How does a nanobody grip a surface where oily rings and polar groups sit side by side? That is the problem posed by this site on Dmd. Its strands display tyrosines, an isoleucine and a phenylalanine, while a nearby helix mixes leucine with glutamine, glutamate and serine. A binder has to cover the greasy parts without stranding polar groups away from water.

The target sequence: MKTKKEIKEQRKELKDSATSVSLVKKGDKRIASPSRICSLCGQQLSGMNYTKGKALSKVNHFHLQYSKYIYFDICADINNCYKNLRKRGEMD

The starting nanobody: EVQLVESGGGLVQPGRSLTLSCAASGFIFSINVAGWYRQAPGKQRELVAAIIGSTTKYADSVKGRFTISRDNAKNSIYLQMNSLRPEDTALYYCAAFRLSTKEEYWGQGTQVTVSS

In silico complex, binder last:
């Protein structure tokens, strides 16, 4: 069972250690992957824009780049992480 | 000098399990980023799983079947692979990223073949 304190600390650790942190707004079509998932809560963050055949951001998120090949994504809104973790029975 | 040594690959039948190991020297996993990548013939190298601190990330195709872990005392990472499928056949690489220097390191790879 995860706590709010643990989630806050994980988010800080990820953001502080990343080479770059980018805020990606919902609707942004300039992203490379339709399969982005929040590393903390499992929220689907992107999908395919069927009409244009390109990736589309579905949820505001931080893209945490470490190297060319290594990145993590997290929800921009921490409350979304809390909500999803509670739904899954992983947080009170 | 950084060395990453993978082991645990082999030929297995579909539905079976394997555990891959990667031991590091000259690099400390507990304070850095590490992961497993795979490459099948004619395909691009792709993420399988990554770990930093207590945070893990998995490719969609392996979620629920594969588990990445880290043993800080042995300075090693592992990939537990359950319910293996023919499409998991690939050369699996240990990857490491040193946060202080922003340098990437890669092992030589260990072959996993899932076939009847």
């Amino acid at each position: 069972m995860k706590t709010k304190k643990e989630i806050k600390e994980q988010r800080k650790e990820l953001k502080d250690s990343a080479t770059s942190v980018s805020l990606v707004k919902k609707g942004d079509k300039r992203i490379a992957s339709p399969s982005r998932i929040c590393s903390l809560c499992g929220q689907q963050l992107s999908g395919m824009n069927y009409t244009k055949g390109k990736a589309l951001s579905k949820v505001n998120h931080f893209h945490l780049q470490y190297s060319k090949y290594i990145y993590f994504d997290i929800c921009a809104d921490i409350n979304n992480c809390y909500k999803n973790l509670r739904k899954r029975g992983e947080m009170d | 000098e950084v060395q990453l040594v993978e082991s645990g690959g082999g030929l297995v039948q579909p539905g079976r399990s394997l555990t891959l190991s990667c031991a590091a020297s000259g690099f400390i996993f507990s304070i850095n980023v590490a992961g497993w990548y795979r490459q099948a013939p004619g395909k691009q190298r792709e993420l399988v799983a990554a770990i930093i601190g207590s945070t893990t990330k998995y490719a969609d195709s392996v979620k629920g079947r594969f588990t990445i872990s880290r043993d800080n005392a042995k300075n090693s990472i592992y990939l537990q692979m359950n319910s293996l499928r023919p499409e998991d056949t690939a050369l699996y690489y240990c990857a490491a990223f040193r946060l202080s220097t922003k340098e990437e390191y890669w092992g030589q790879g260990t072959q996993v073949t899932v076939s009847s």

Every structure here is predicted, and every change in binding is a model's estimate rather than a measurement. Residues are numbered sequentially along each chain, not by an antibody scheme.

The nanobody's CDR2 loop meets the target's helix and F72, while CDR1, CDR3 and framework residue Y37 cover the target's stretch around Y66 and I70. At each step, a script mutates the running best, beginning with the starting design.

Problem: Binder S54 hydrogen bonds to target Q10. Its CDR2 neighbour K57 bonds to the backbone of target Y71 and lies against Y71 and F72. What does S54Y/K57L do?

Solution: Predicted binding is greatly reduced, and the model cannot place the nanobody with confidence. Leucine cannot make lysine's side-chain hydrogen bond, and tyrosine may be too long to replace serine, so either could be responsible.

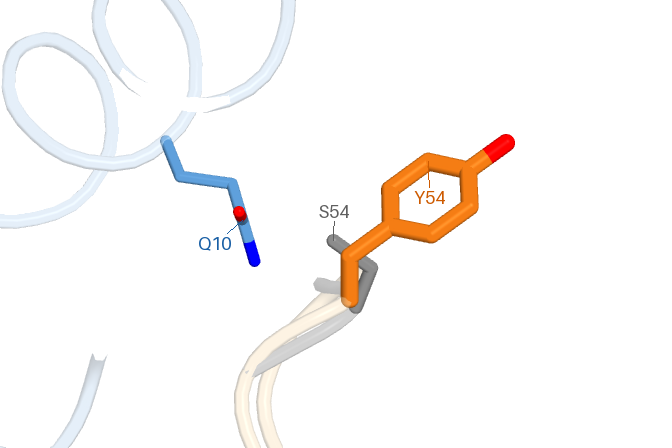
S54Y is laid onto the earlier design's pose near target Q10, with the old side chain gray, the new one orange and the target blue. Here and below, any dashes link polar atoms that lie close in one sampled model; the description keeps to bonds found in a majority of the models.

Problem: In CDR2, I52 touches target L14, Y66 and F72, while T55 hydrogen bonds to target Q10 and touches S39 and F72. How does I52V/T55W fare?

Solution: It scores far below the starting design, with no reliable pose. Tryptophan may be too bulky for threonine's place, though the smaller valine could contribute.

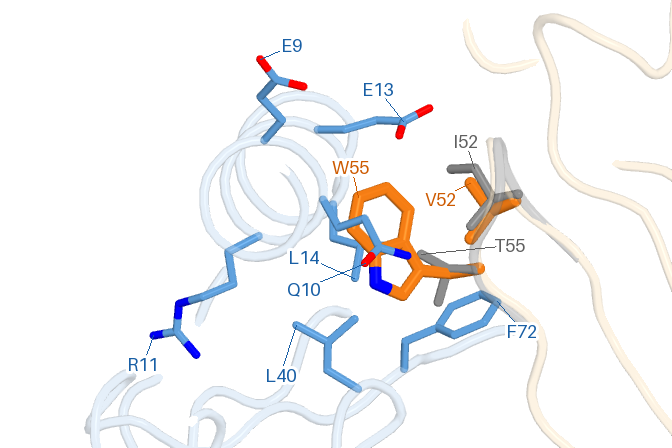
I52V/T55W is overlaid on the earlier pose, among target residues including Q10, L14, L40 and F72.

Problem: With binder I52 still against target L14, Y66 and F72, and binder T55 bonded to target Q10, what comes of I52L/T55V?

Solution: Predicted binding is improved, making this the running best. L52 keeps isoleucine's partners. V55 gives up the hydrogen bond but nestles against target Q10, L14, S39, L40 and F72. Valine is threonine's shape with a methyl for the hydroxyl, which plausibly suits these leucine-lined surroundings, although L52 may share the credit.

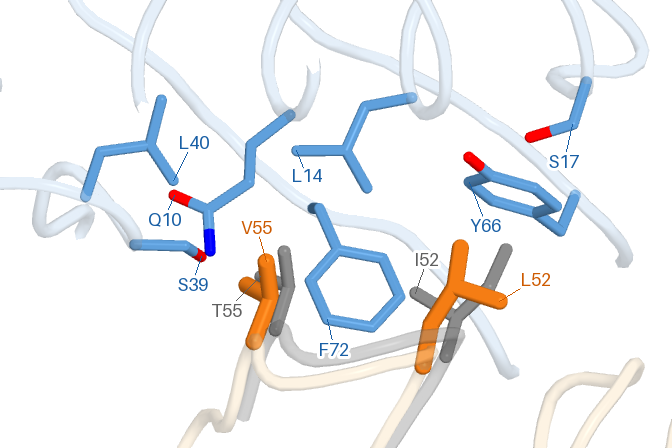
I52L/T55V is shown with target Q10, L14, S39, L40, Y66 and F72.

Problem: V33 in CDR1 sits against target Y66, I70 and F72, and binder S54 bonds to target Q10. What happens with V33K/S54A?

Solution: The variant is far less likely to bind, by the model, and its pose is uncertain. A charge among hydrophobic groups is probably costly, and alanine also removes serine's hydrogen-bonding hydroxyl.

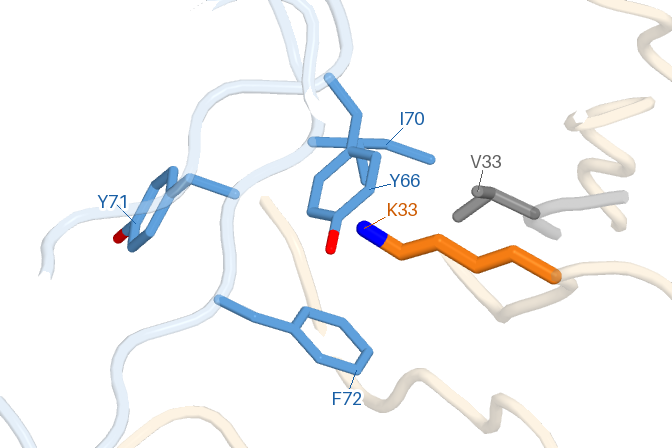
V33K appears beside target Y66, I70, Y71 and F72.

Problem: Binder L52 contacts target L14, Y66 and F72, while K102 in CDR3 hydrogen bonds to the backbone of target S17. Where does L52V/K102L land?

Solution: It scores below the running best. V52 keeps the same partners, and L102 trades the hydrogen bond for contact with target T19. Packing shifts elsewhere too: binder A50 gains target I70 and F72, while binder Y37, K57 and F97 lose their packing with target I70, Y71 and Y66, respectively. The nanobody may be seated less favorably.

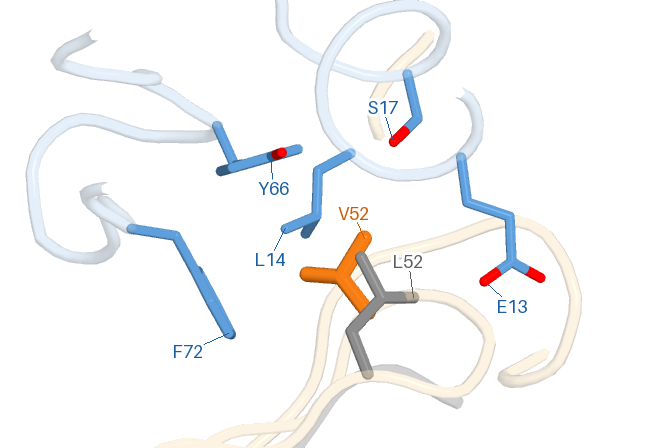
L52V is drawn with target E13, L14, S17, Y66 and F72.

Problem: Binder K57 bonds to the backbone of target Y71, and F97 in CDR3 rests on target Y66 and S67. What is the effect of K57Y/F97L?

Solution: Predicted binding is sharply reduced. Y57 touches only target F72, and L97 only target Y66. New contacts appear, including a hydrogen bond from binder Y37 to the backbone of target I70, but they apparently cannot make up for what lysine and phenylalanine provide.

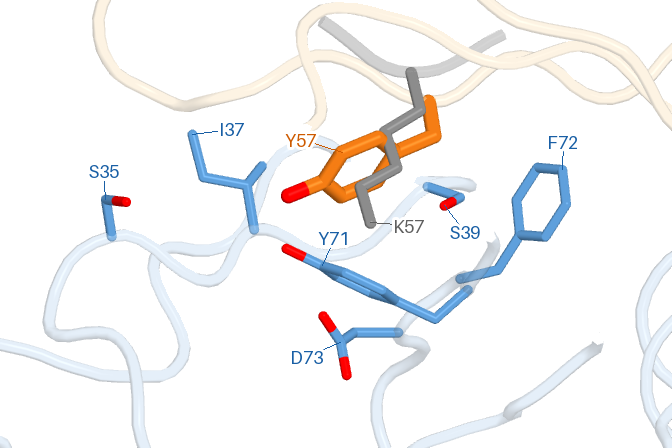
K57Y is shown among target S35, I37, S39, Y71, F72 and D73.

Problem: Binder V33 and F97 both touch target Y66, with the valine also reaching I70 and F72, and the phenylalanine S67. How does V33W/F97M compare?

Solution: It scores far below the running best. W33 loses target Y66, M97 exchanges target S67 for I70, and binder Y37 slips off I70. The large indole may crowd the patch, while flexible methionine may be a poor substitute for a flat ring.

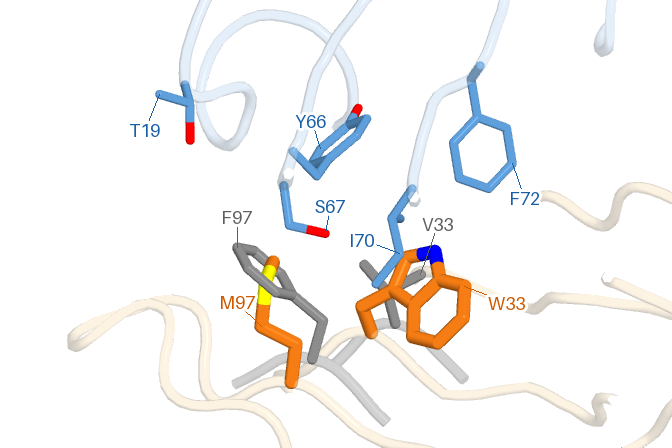
V33W/F97M appears with target T19, Y66, S67, I70 and F72.

Problem: In CDR3, L99 lies against target S17 and Y66, and E104 hydrogen bonds to target S67. What follows from L99F/E104L?

Solution: This design is more likely to bind, by the model, and becomes the running best. F99 keeps the same partners, while L104 leaves target S67 to lean on Y69. Binder A50 and L52 pick up target F72 and E13, respectively, and binder K102 loses its bond to target S17. Better nonpolar coverage of the target's tyrosines is a likely reason, through either mutation or both.

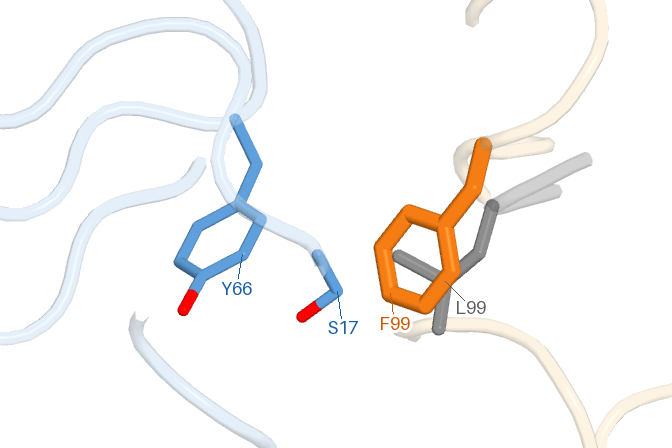
L99F is drawn beside target S17 and Y66.

Problem: Binder L52 now touches target E13, L14, Y66 and F72, while binder F97 covers target Y66 and S67. What does the model make of L52I/F97T?

Solution: Predicted binding is much reduced. T97 hydrogen bonds to target S67 but leaves Y66, I52 loses target E13, and binder V33 loses target F72. The new bond seems a poor return for the lost packing.

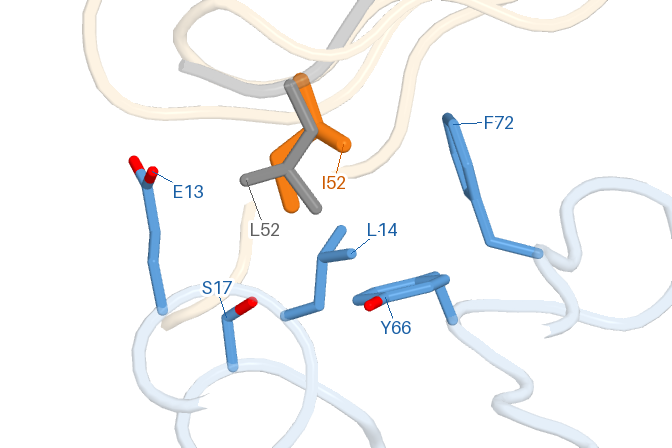
L52I is shown with target E13, L14, S17, Y66 and F72.

Problem: Binder F97 and F99 share target Y66, and touch target S67 and S17, respectively. What happens with F97H/F99N?

Solution: The pair scores far below the running best. H97 stays on target Y66 and bonds to its backbone, but N99 only grazes its partners, and binder V33 loses target F72. These polar side chains probably shelter the tyrosine less well than phenyl rings do.

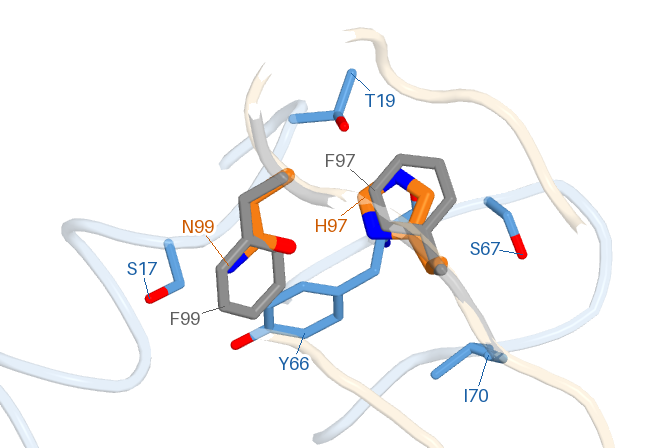
F97H/F99N appears among target S17, T19, Y66, S67 and I70.

Problem: Binder L52 spans the target's helix and its Y66 and F72 rings, while binder S54 bonds to target Q10. How does L52T/S54K turn out?

Solution: By the model, it is much less likely to bind. T52 retains only target F72, and K54 merely brushes target Q10. Threonine looks too short and polar to bridge the gap, and lysine may be too long to reproduce serine's bond.

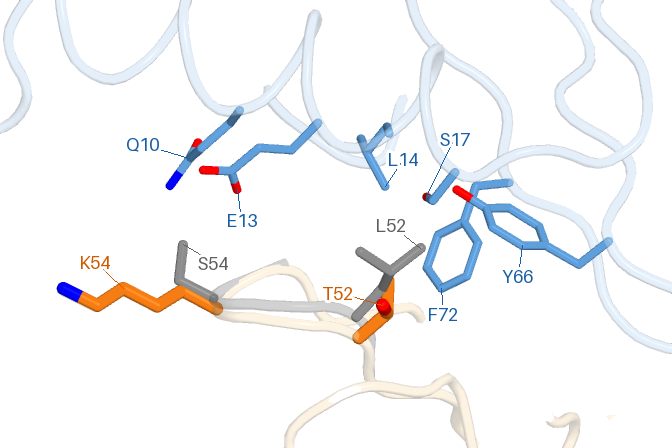
L52T/S54K is drawn with target Q10, E13, L14, S17, Y66 and F72.

Problem: Binder V55 contacts target Q10, L14, L40 and F72, sharing L14 and F72 with binder L52. What if L52I/V55T restores the starting residues?

Solution: Predicted binding is reduced. T55 regains its hydrogen bond to target Q10 but loses L40, and I52 loses target E13. This agrees with the third step, suggesting that nonpolar fit outweighs that bond, though again the two positions change together.

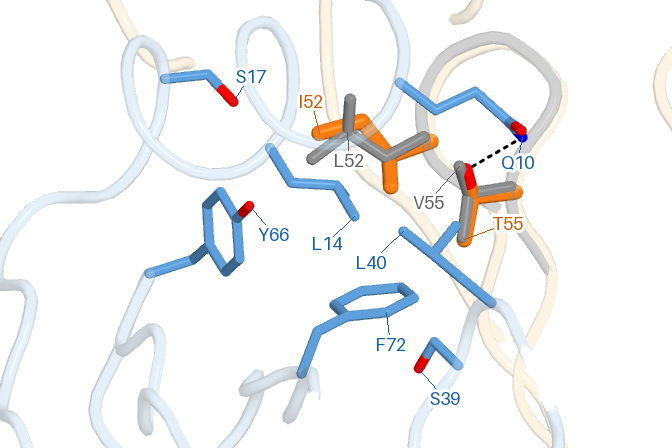
L52I/V55T is shown beside target Q10, L14, L40, Y66 and F72.

Problem: G53 in CDR2 hardly reaches target E13, and binder L104 rests on target Y69. What does G53N/L104N bring?

Solution: It scores far below the running best. N53 still only skims target E13, which binder L52 no longer touches. N104 keeps target Y69 and adds a hydrogen bond to S67. The contacts alone do not explain so large a drop, though pulling water off the amides may be costly.

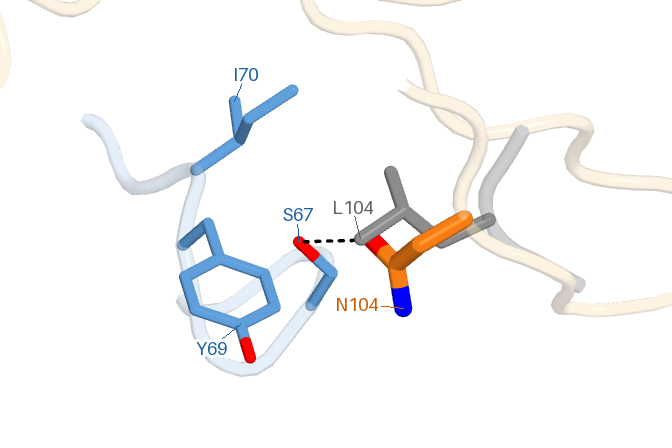
L104N appears with target S67, Y69 and I70.

Problem: I31 in CDR1 has no consistent contact with the target, and binder G53 sits at the fringe of target E13. Where does I31T/G53R land?

Solution: It scores above the running best and takes its place. R53 lies along target E13 and forms a salt bridge with it, while binder L52 gives up its own E13 contact. T31 still has no regular partner. Charge pairing is the likeliest explanation, but an indirect effect of T31 cannot be excluded.

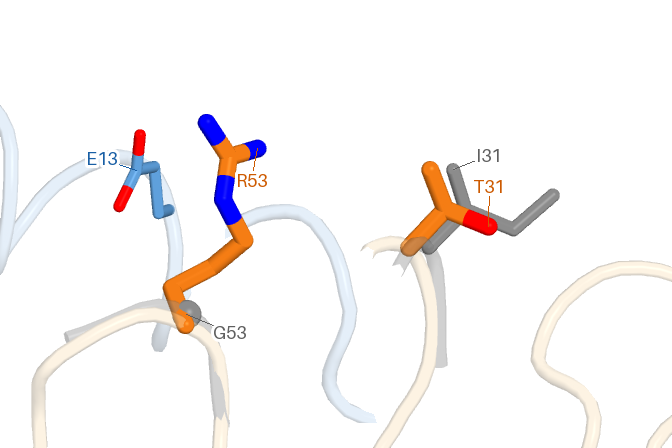
I31T/G53R is drawn with target E13.

Problem: Binder L52 touches target L14, Y66 and F72, and binder F99 touches target S17 and Y66. What is the result of L52I/F99L?

Solution: The variant is less likely to bind, by the model. Both new residues keep the same partners, although binder Y37 loses target I70. The contacts say little here, and subtle differences in shape may be the cause.

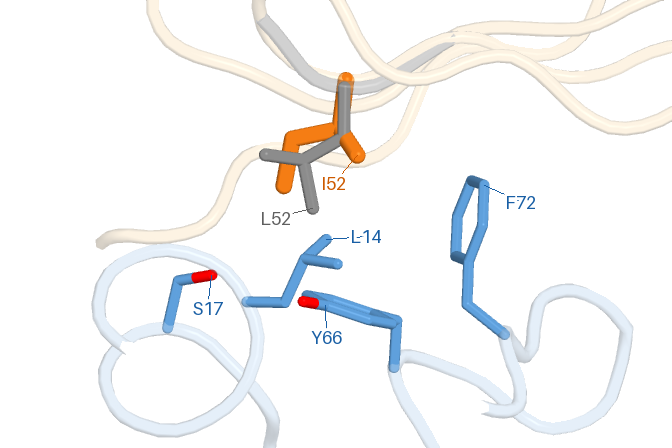
L52I is shown among target L14, S17, Y66 and F72.

Problem: Binder V55 sits among target Q10, L14, L40 and F72, while binder T56 only grazes target S39 and F72. How does V55L/T56I fare?

Solution: Predicted binding is greatly reduced. L55 holds target L14 and L40 but loses Q10 and F72, and I56 finds no lasting contact. Added hydrophobic bulk seems of little use when its shape does not match the surface.

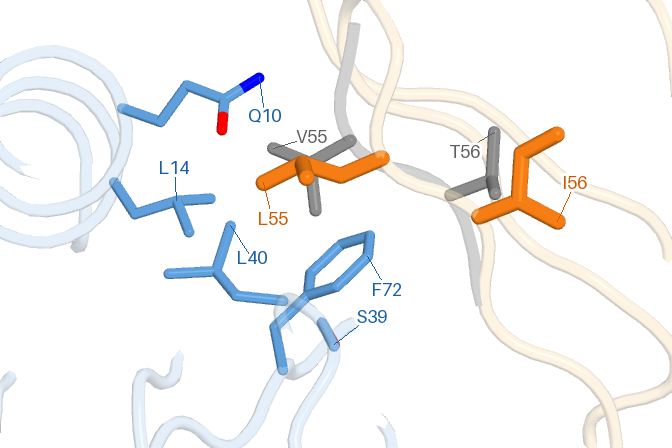
V55L/T56I appears beside target Q10, L14, S39, L40 and F72.

Problem: Binder V55 and K57 both touch target F72, and the lysine also bonds to the backbone of target Y71. What comes of V55Y/K57L?

Solution: It scores far below the running best, and no dependable pose emerges. Tyrosine may overfill valine's space, and leucine cannot make the backbone bond. Earlier variants carrying a ring at 55 or leucine at 57 also lack a clear pose.

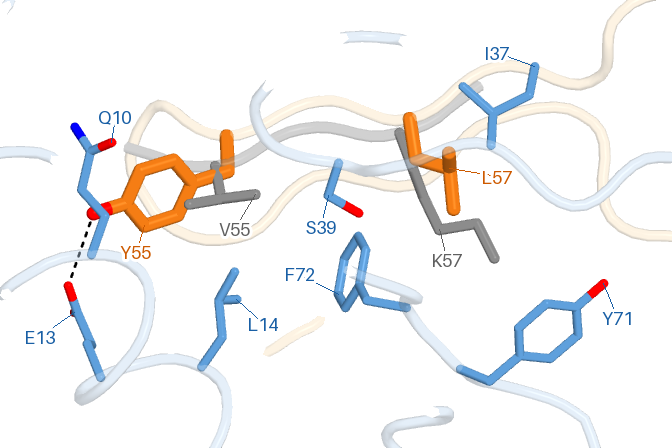
V55Y/K57L is drawn with target residues including Q10, L14, S39, Y71 and F72.

The best design overall comes from the fourteenth step and carries I31T/I52L/G53R/T55V/L99F/E104L. It scores far above the start, and the model is confident in its interface.

Its sequence: EVQLVESGGGLVQPGRSLTLSCAASGFIFSTNVAGWYRQAPGKQRELVAAILRSVTKYADSVKGRFTISRDNAKNSIYLQMNSLRPEDTALYYCAAFRFSTKELYWGQGTQVTVSS

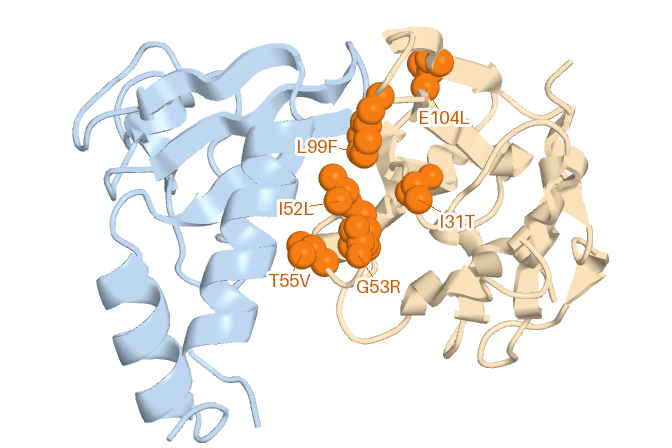
The final complex shows the target in pale blue and the binder in pale orange, with side chains that differ from the start as orange spheres.

So what does this target want? The predictions favor a closely fitted hydrophobic core: binder V33 against target Y66, I70 and F72, binder L52 linking target L14 to Y66 and F72, and a compact binder V55 beside target L14 and L40. In CDR3, they favor phenylalanines at 97 and 99 around target Y66, and leucine at 104 against target Y69.

Around that core, the favored design keeps well-placed polar contacts. Binder Y37 and K57 hydrogen bond to the target backbone at Y69 and Y71, the small binder S54 bonds to target Q10, and binder R53 pairs with target E13.

Because mutations always come in pairs, preferences at single positions remain inferences. Still, the predictions argue against charge or bulk at binder position 33, shorter side chains at 52, anything larger than valine at 55, and replacing S54, K57 or F97. They also disfavor giving up snug nonpolar packing for the sake of an extra hydrogen bond.